Side-chain replacements in a minibinder against DNA polymerase V

The starting design is a 71-residue minibinder that lays its single strand along a strand of DNA polymerase V from Marinospirillum, while its second helix and the following loop cover the neighboring surface. The target sequence may represent just one domain. All structures and effects on binding described here come from computation, and none has been measured.

Target: MTIDQTFKAQQRQPRGYEESPVASGFPSPAAGYEGAVLSLDQHLVPRPSATYFCRVAGDAMTAAGIHDGDLLVVDASLTPTHDQVVVAILFGEFVVRRLQVQGHKRWLVAESVQQSPPPMDVSRHETDSLFWGVVTWVLHRP

Starting design: GIEDMSLEELAAELRADPEFAPFFDAQLRQLERGRRGDIEFVVPAGMPPEEQRRKVRLALQFQRAFARRRQ

Structure prediction before any mutation:
Amino acid sequence: MTIDQTFKAQQRQPRGYEESPVASGFPSPAAGYEGAVLSLDQHLVPRPSATYFCRVAGDAMTAAGIHDGDLLVVDASLTPTHDQVVVAILFGEFVVRRLQVQGHKRWLVAESVQQSPPPMDVSRHETDSLFWGVVTWVLHRP
Amino acid sequence: GIEDMSLEELAAELRADPEFAPFFDAQLRQLERGRRGDIEFVVPAGMPPEEQRRKVRLALQFQRAFARRRQ
Repeated sequence: MTIDQTFKAQQRQPRGYEESPVASGFPSPAAGYEGAVLSLDQHLVPRPSATYFCRVAGDAMTAAGIHDGDLLVVDASLTPTHDQVVVAILFGEFVVRRLQVQGHKRWLVAESVQQSPPPMDVSRHETDSLFWGVVTWVLHRP
Repeated sequence: GIEDMSLEELAAELRADPEFAPFFDAQLRQLERGRRGDIEFVVPAGMPPEEQRRKVRLALQFQRAFARRRQ
């Protein structure tokens, strides 16, 4: 009896098979919180095989809260949409820009608190050759 | 160690990963043109943490070695 109950409690795969859902919060992270545990790795990087960590150089996007030395989580599997921050390849260089879309027109916009270059019209660029990935998270070390 | 690797050895290590090689090649083109884009290095997120740290060290050492060779 005790041994069978211990083995069932030690098996991790079917965690909820004998237990009722806990409706309220999870004040104890050690024992009662296991079923609701969020892995930051899974939350930040849901598609690891298509995701890259990129270190920011320079100040092109400081008005967007992206600073020199920050770490970007970039998902190369996503198709960029309006108002997303993207990593793109322009003239053989990796750049970080905000994608702005209006109708059939698209621009890559730098957002520096200092001086930004003019928005670049990329309406005629091929998406697969221009965009490397979508920035989904910015990790800033204070 | 990595600090003893030649520029050619560093490039070979960085190109060995097919998912990383295109980024390395683009970054090399930036360095050869004397330009600095907005991204210093790239590392695949699905790589084990020890290997990620190694890739970052290789990439930074390559940039240092490249700068010395261009004197």

Binder residues 40 to 44 form the strand, which runs beside target Y52 to R55. Just before it, binder D38 makes backbone hydrogen bonds to the target and a salt bridge with target R97, while the second helix rests on target E93 and F94. Each candidate is made from, and compared with, the parent, meaning the best design so far. Residues belong to the binder unless marked as the target's.

Q: F23 rests on target F94, I39 on target C54, F94 and V96, and F41 on target R55. What does F23W+I39D+F41D do?

A: It is predicted to be severely damaging, and no reliable binding arrangement emerges. Putting charges in place of two hydrophobic contacts is a plausible cause, though the three replacements cannot be separated.

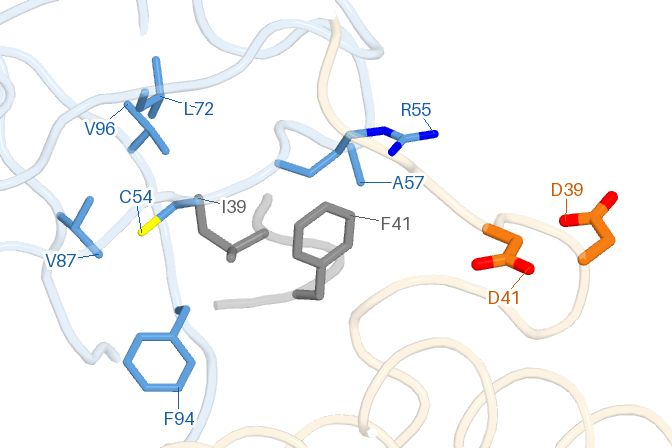
I39D and F41D, overlaid on the parent's pose near target C54, R55, F94 and V96, with old side chains gray, new ones orange and target residues blue. Throughout, dashed lines are the polar contacts of just the one model drawn; the text goes by what most predictions agree on, which may be fewer bonds.

Q: R36, in the loop, has no lasting contact with the target. How does R36A fare?

A: It is predicted to be tolerated, without displacing the parent. A36 grazes target E93, and E40 loses its salt bridge with target R55, suggesting that this bridge contributes little.

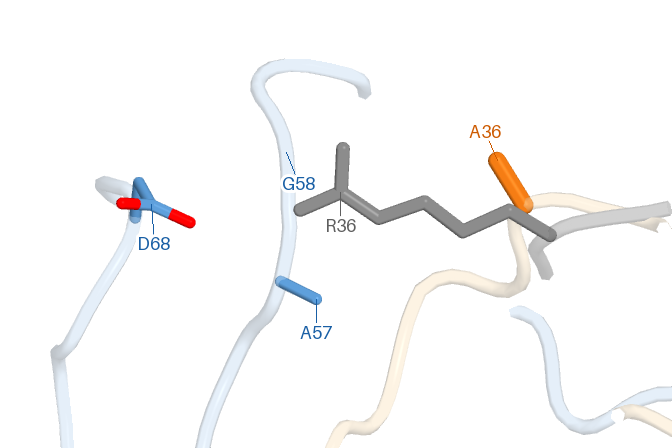
R36A near target A57, G58 and D68.

Q: What if the same unengaged arginine becomes serine, in R36S?

A: The predicted effect is neutral. S36 also just brushes target E93, so this parent seems not to depend on the long side chain.

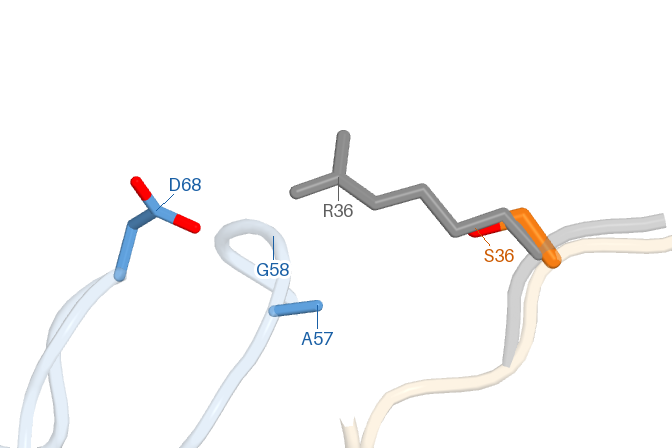
R36S near target A57, G58 and D68.

Q: V43 lies against target F53 and pairs with its backbone. What follows from V43E?

A: The candidate is far less likely to bind, by the model, and cannot be placed with confidence. A carboxylate probably pays heavily for shedding water beside an aromatic ring.

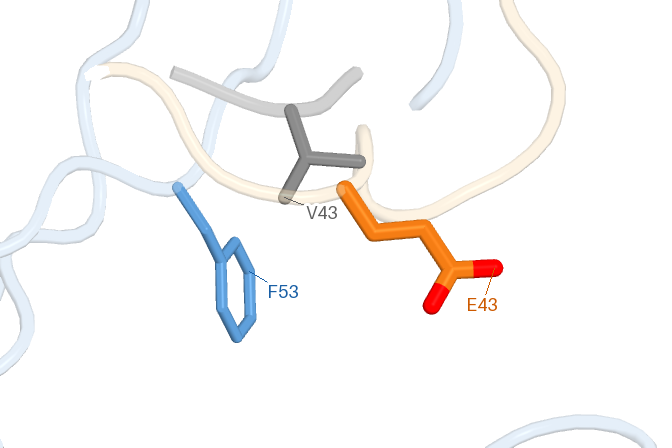
V43E beside target F53.

Q: F23 touches target F94, R33 hydrogen-bonds to the backbone of target F91, and F41 lies on target R55. What about F23W+R33H+F41E?

A: It is expected to reduce affinity. With no dependable pose and three simultaneous replacements, the cause remains open.

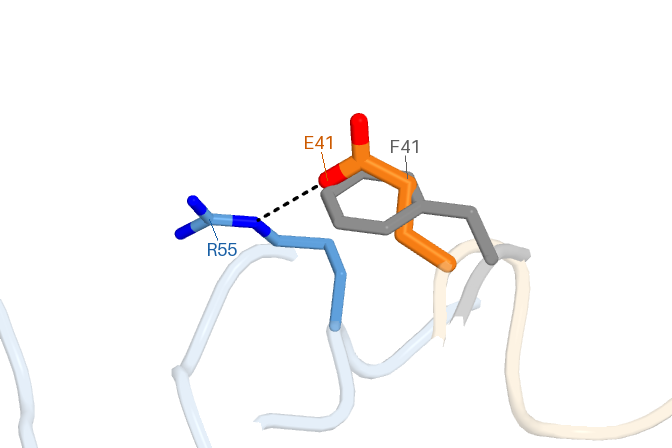
F41E beside target R55.

Q: Q30 contacts target E93 and F94, while R35 and E40 form salt bridges with target E93 and R55, respectively. What does Q30M+R35P+E40P do?

A: The predicted effect is strongly negative, and the complex has no convincing geometry. Proline lacks an amide hydrogen and restricts the backbone, so E40P may disrupt strand pairing, although the other replacements also remove polar groups that contact the target.

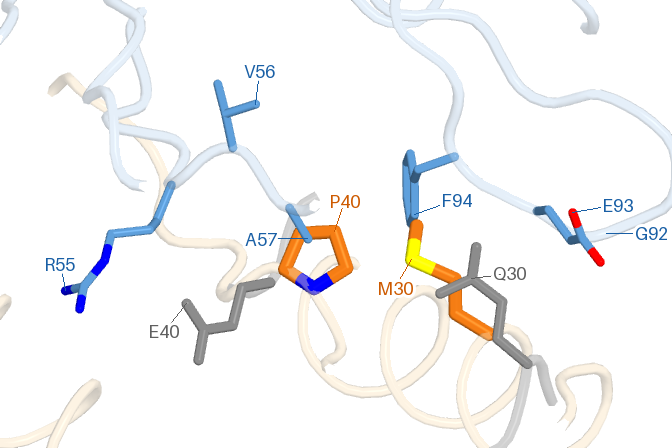
E40P and Q30M, overlaid on the parent's pose near target R55, A57, E93 and F94.

Q: F41 meets target R55 through both backbone and side chain. How does F41Q compare?

A: It is predicted to be tolerated, and the parent stays. Q41 keeps both contacts, while E40 gains contact with target A57 and loses its salt bridge. Glutamine can apparently lie along the arginine about as well as phenylalanine does.

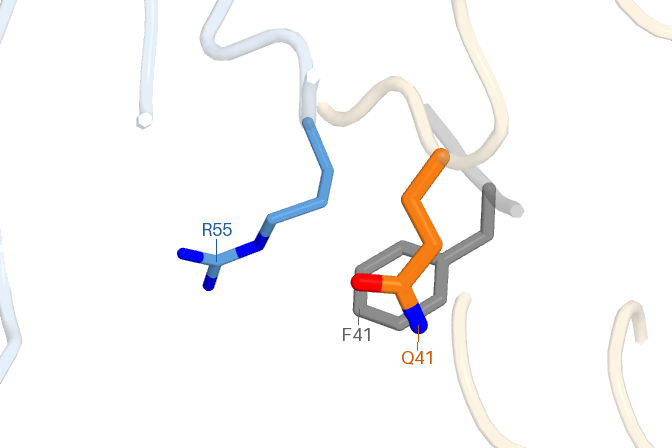
F41Q beside target R55, with the parent overlaid on the new pose.

Q: E40 pairs with the backbone of target R55 and bridges to its charge. What comes of E40D?

A: Predicted affinity is essentially unchanged. D40 preserves these interactions and touches target A57, while R53 meets target K8. The shorter acid seems to do the same job, and is not carried forward.

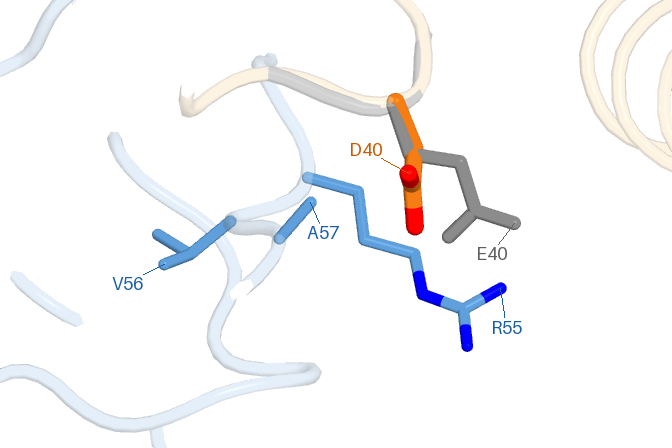
E40D near target R55, V56 and A57.

Q: F41 lies on target R55, V42 touches target Y52, C54 and W132, and A59 in the third helix has no persistent target contact. What does F41W+V42A+A59M do?

A: It is expected to enhance affinity greatly, and becomes the parent. W41 keeps target R55 and reaches target L71, A42 retains target C54 and W132, and M59 stays off the interface. The larger ring plausibly buries more hydrophobic surface, but this candidate alone cannot assign the credit.

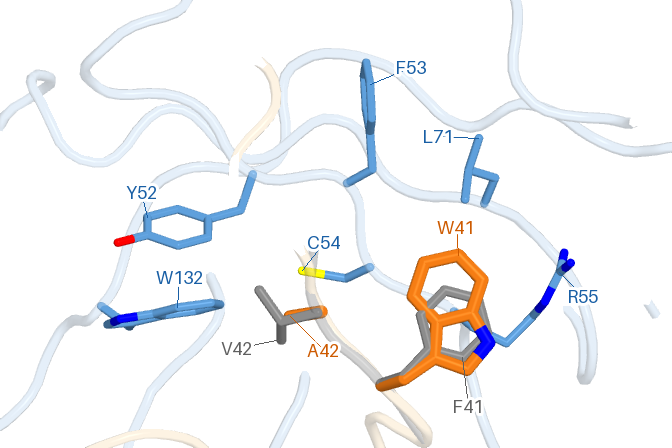
F41W and V42A among target Y52, C54, R55, L71 and W132.

Q: E19, in a loop, grazes target Y52, W41 covers target R55 and L71, and A42 touches target C54 and W132. What about E19L+W41Y+A42V?

A: It is predicted to bind more weakly. Y41 adds a hydrogen bond to target R55 but misses target L71, V42 exchanges target W132 for Y52, and L19 makes no stable contact. F23 also moves from target F94 to Y52. Reduced reach at position 41 may be part of the cost.

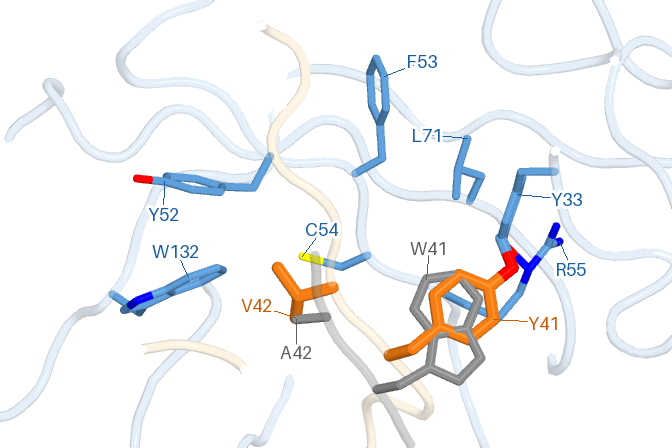
W41Y and A42V among target Y52, C54, R55, L71 and W132.

Q: L60, in the third helix, makes no regular contact with the target. Does L60F matter?

A: It is predicted to be damaging. F60 is also unengaged, so the contacts do not explain the result.

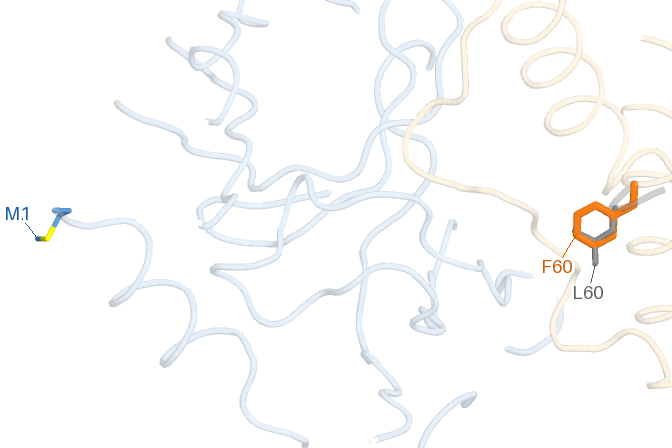
L60F, shown with target M1.

Q: P49, early in the third helix, also lacks a steady target partner. What does P49D do?

A: The candidate is less likely to bind, by the model. D49 gains no contact, but the binder shifts on the target, so proline may help set the shape of the chain after the strand.

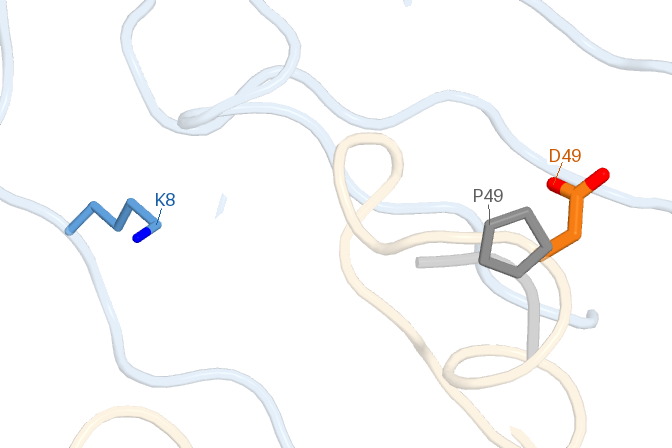
P49D, shown with target K8.

Q: V43 still sits against target F53. How does V43L fare?

A: It is expected to reduce affinity sharply. L43 keeps the backbone hydrogen bond but loses the packing against target F53. Together with V43E, this suggests that the site suits valine's compact, beta-branched shape, and that hydrophobicity alone is not enough.

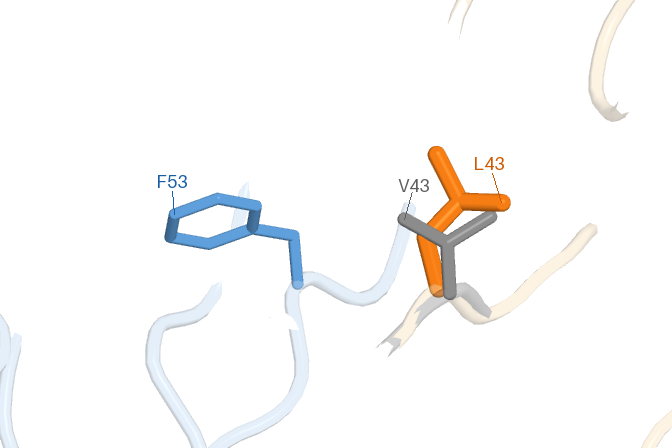
V43L beside target F53.

Q: F23, in the second helix, now touches target F94 and W132. What follows from F23I?

A: The predicted effect is positive, and this candidate becomes the parent. I23 rests on target Y52 instead. A smaller branched side chain may let the helix settle better against these aromatic residues.

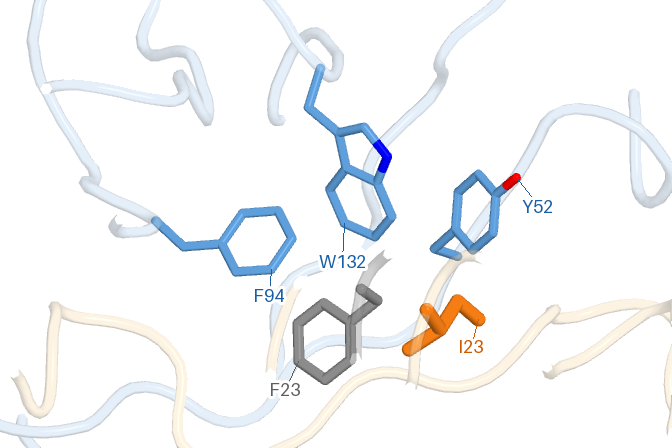
F23I among target Y52, F94 and W132.

Q: In this parent, W41 spans target F53, R55 and L71. What does W41F do?

A: It is predicted to bind much more weakly. F41 retains only target R55. This single replacement isolates the value of tryptophan, whose double ring probably matters because it reaches the hydrophobic residues beside the arginine.

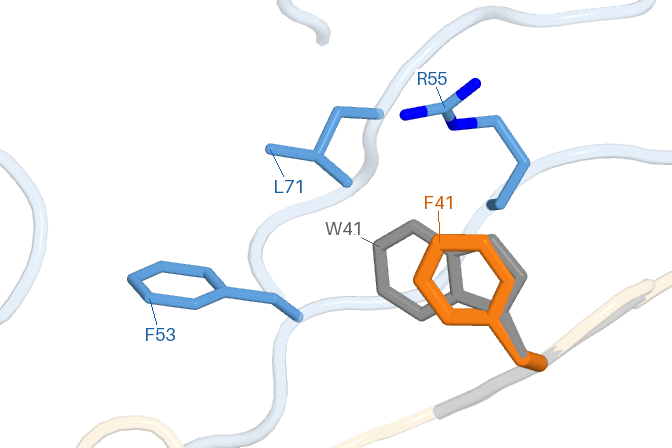
W41F near target F53, R55 and L71.

Q: E40 lies along target R55, W41 spans target F53, R55 and L71, and Q52 in the third helix touches target F53. What about E40V+W41F+Q52L?

A: The predicted effect is strongly negative, with no trustworthy pose. W41F is costly even alone, so little can be concluded about the other two.

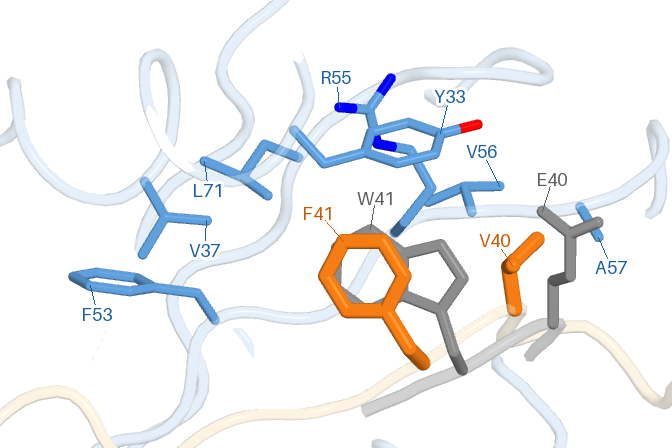
W41F and E40V near target F53, R55, A57 and L71.

Q: With W41 on those same three target residues, what comes of W41V?

A: It is predicted to be highly damaging. V41 holds only target R55, and E40 no longer packs against that arginine. Valine suits strands, but is probably too short for this site.

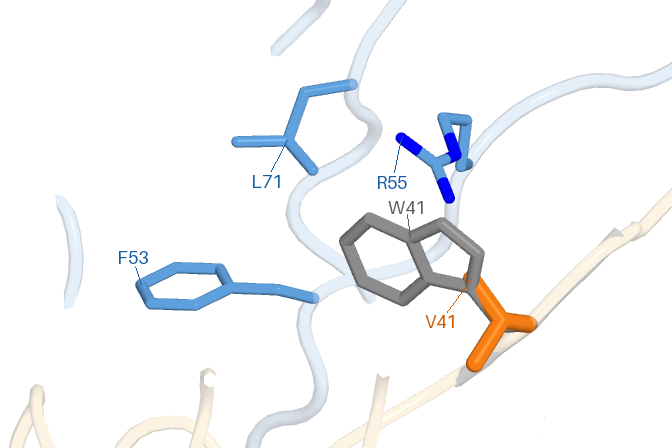
W41V near target F53, R55 and L71.

Q: P44, at the end of the strand, lightly brushes target T51 and Y52. How does P44V compare?

A: It is far less likely to bind, by the model. V44 packs against target S49 and Y52, so lost contact is not an evident cause. Proline's rigid backbone may be what counts.

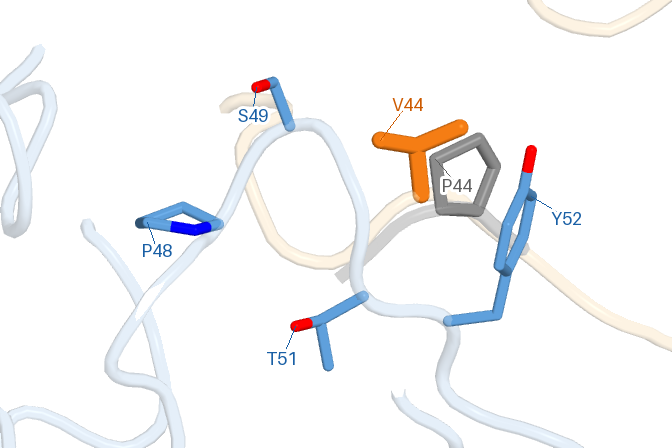
P44V near target P48, S49, T51 and Y52, with the parent overlaid on the new pose.

Q: A26, in the second helix, touches target F94. What does A26I do?

A: It is predicted to be advantageous and is carried forward. I26 reaches target I89 and E93 as well as F94, probably filling space that alanine leaves empty. I23 also gains target W132, and R36 meets target A57 and forms a salt bridge with target D68.

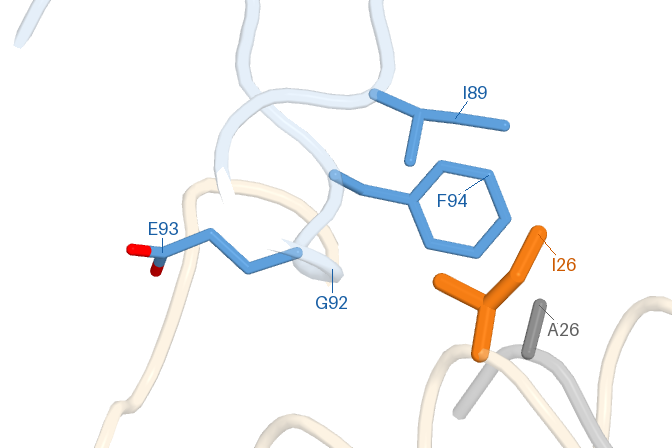
A26I among target I89, G92, E93 and F94.

The best design overall carries F23I+A26I+F41W+V42A+A59M and is predicted to bind much more tightly than the starting design.

Its sequence: GIEDMSLEELAAELRADPEFAPIFDIQLRQLERGRRGDIEWAVPAGMPPEEQRRKVRLMLQFQRAFARRRQ

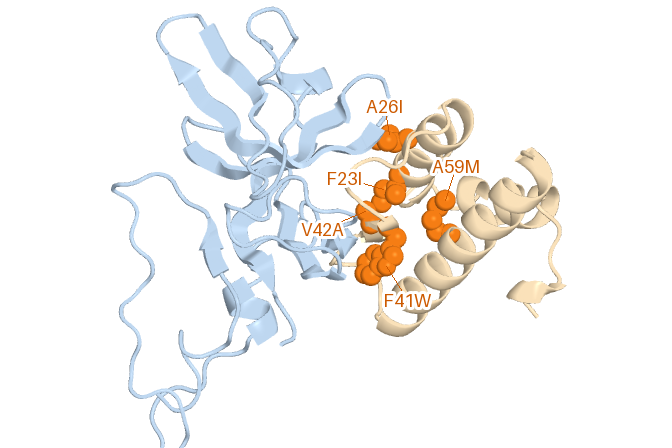
The whole final complex, with the target pale blue, the binder pale orange and side chains that differ from the start as orange spheres.

For this target, the predictions favor a binder strand paired with the backbone of target F53 and R55, carrying tryptophan at 41 to span target F53, R55 and L71, valine at 43 and proline at 44. Alanine fits at 42, though neither it nor M59 is tested alone. On the second helix, they favor isoleucine at 23 and 26, against target Y52, W132, I89 and F94. The best design also keeps I39 on a hydrophobic patch, and R35 and D38 paired with target E93 and R97.

The predictions allow some latitude at position 36 and either acid at 40, at least in the starting design. They disfavor side chains smaller than tryptophan at 41, glutamate or leucine at 43, and the combinations that put acids at 39 or 41 or proline at 40. They also favor keeping P49 and L60, even though neither steadily touches the target.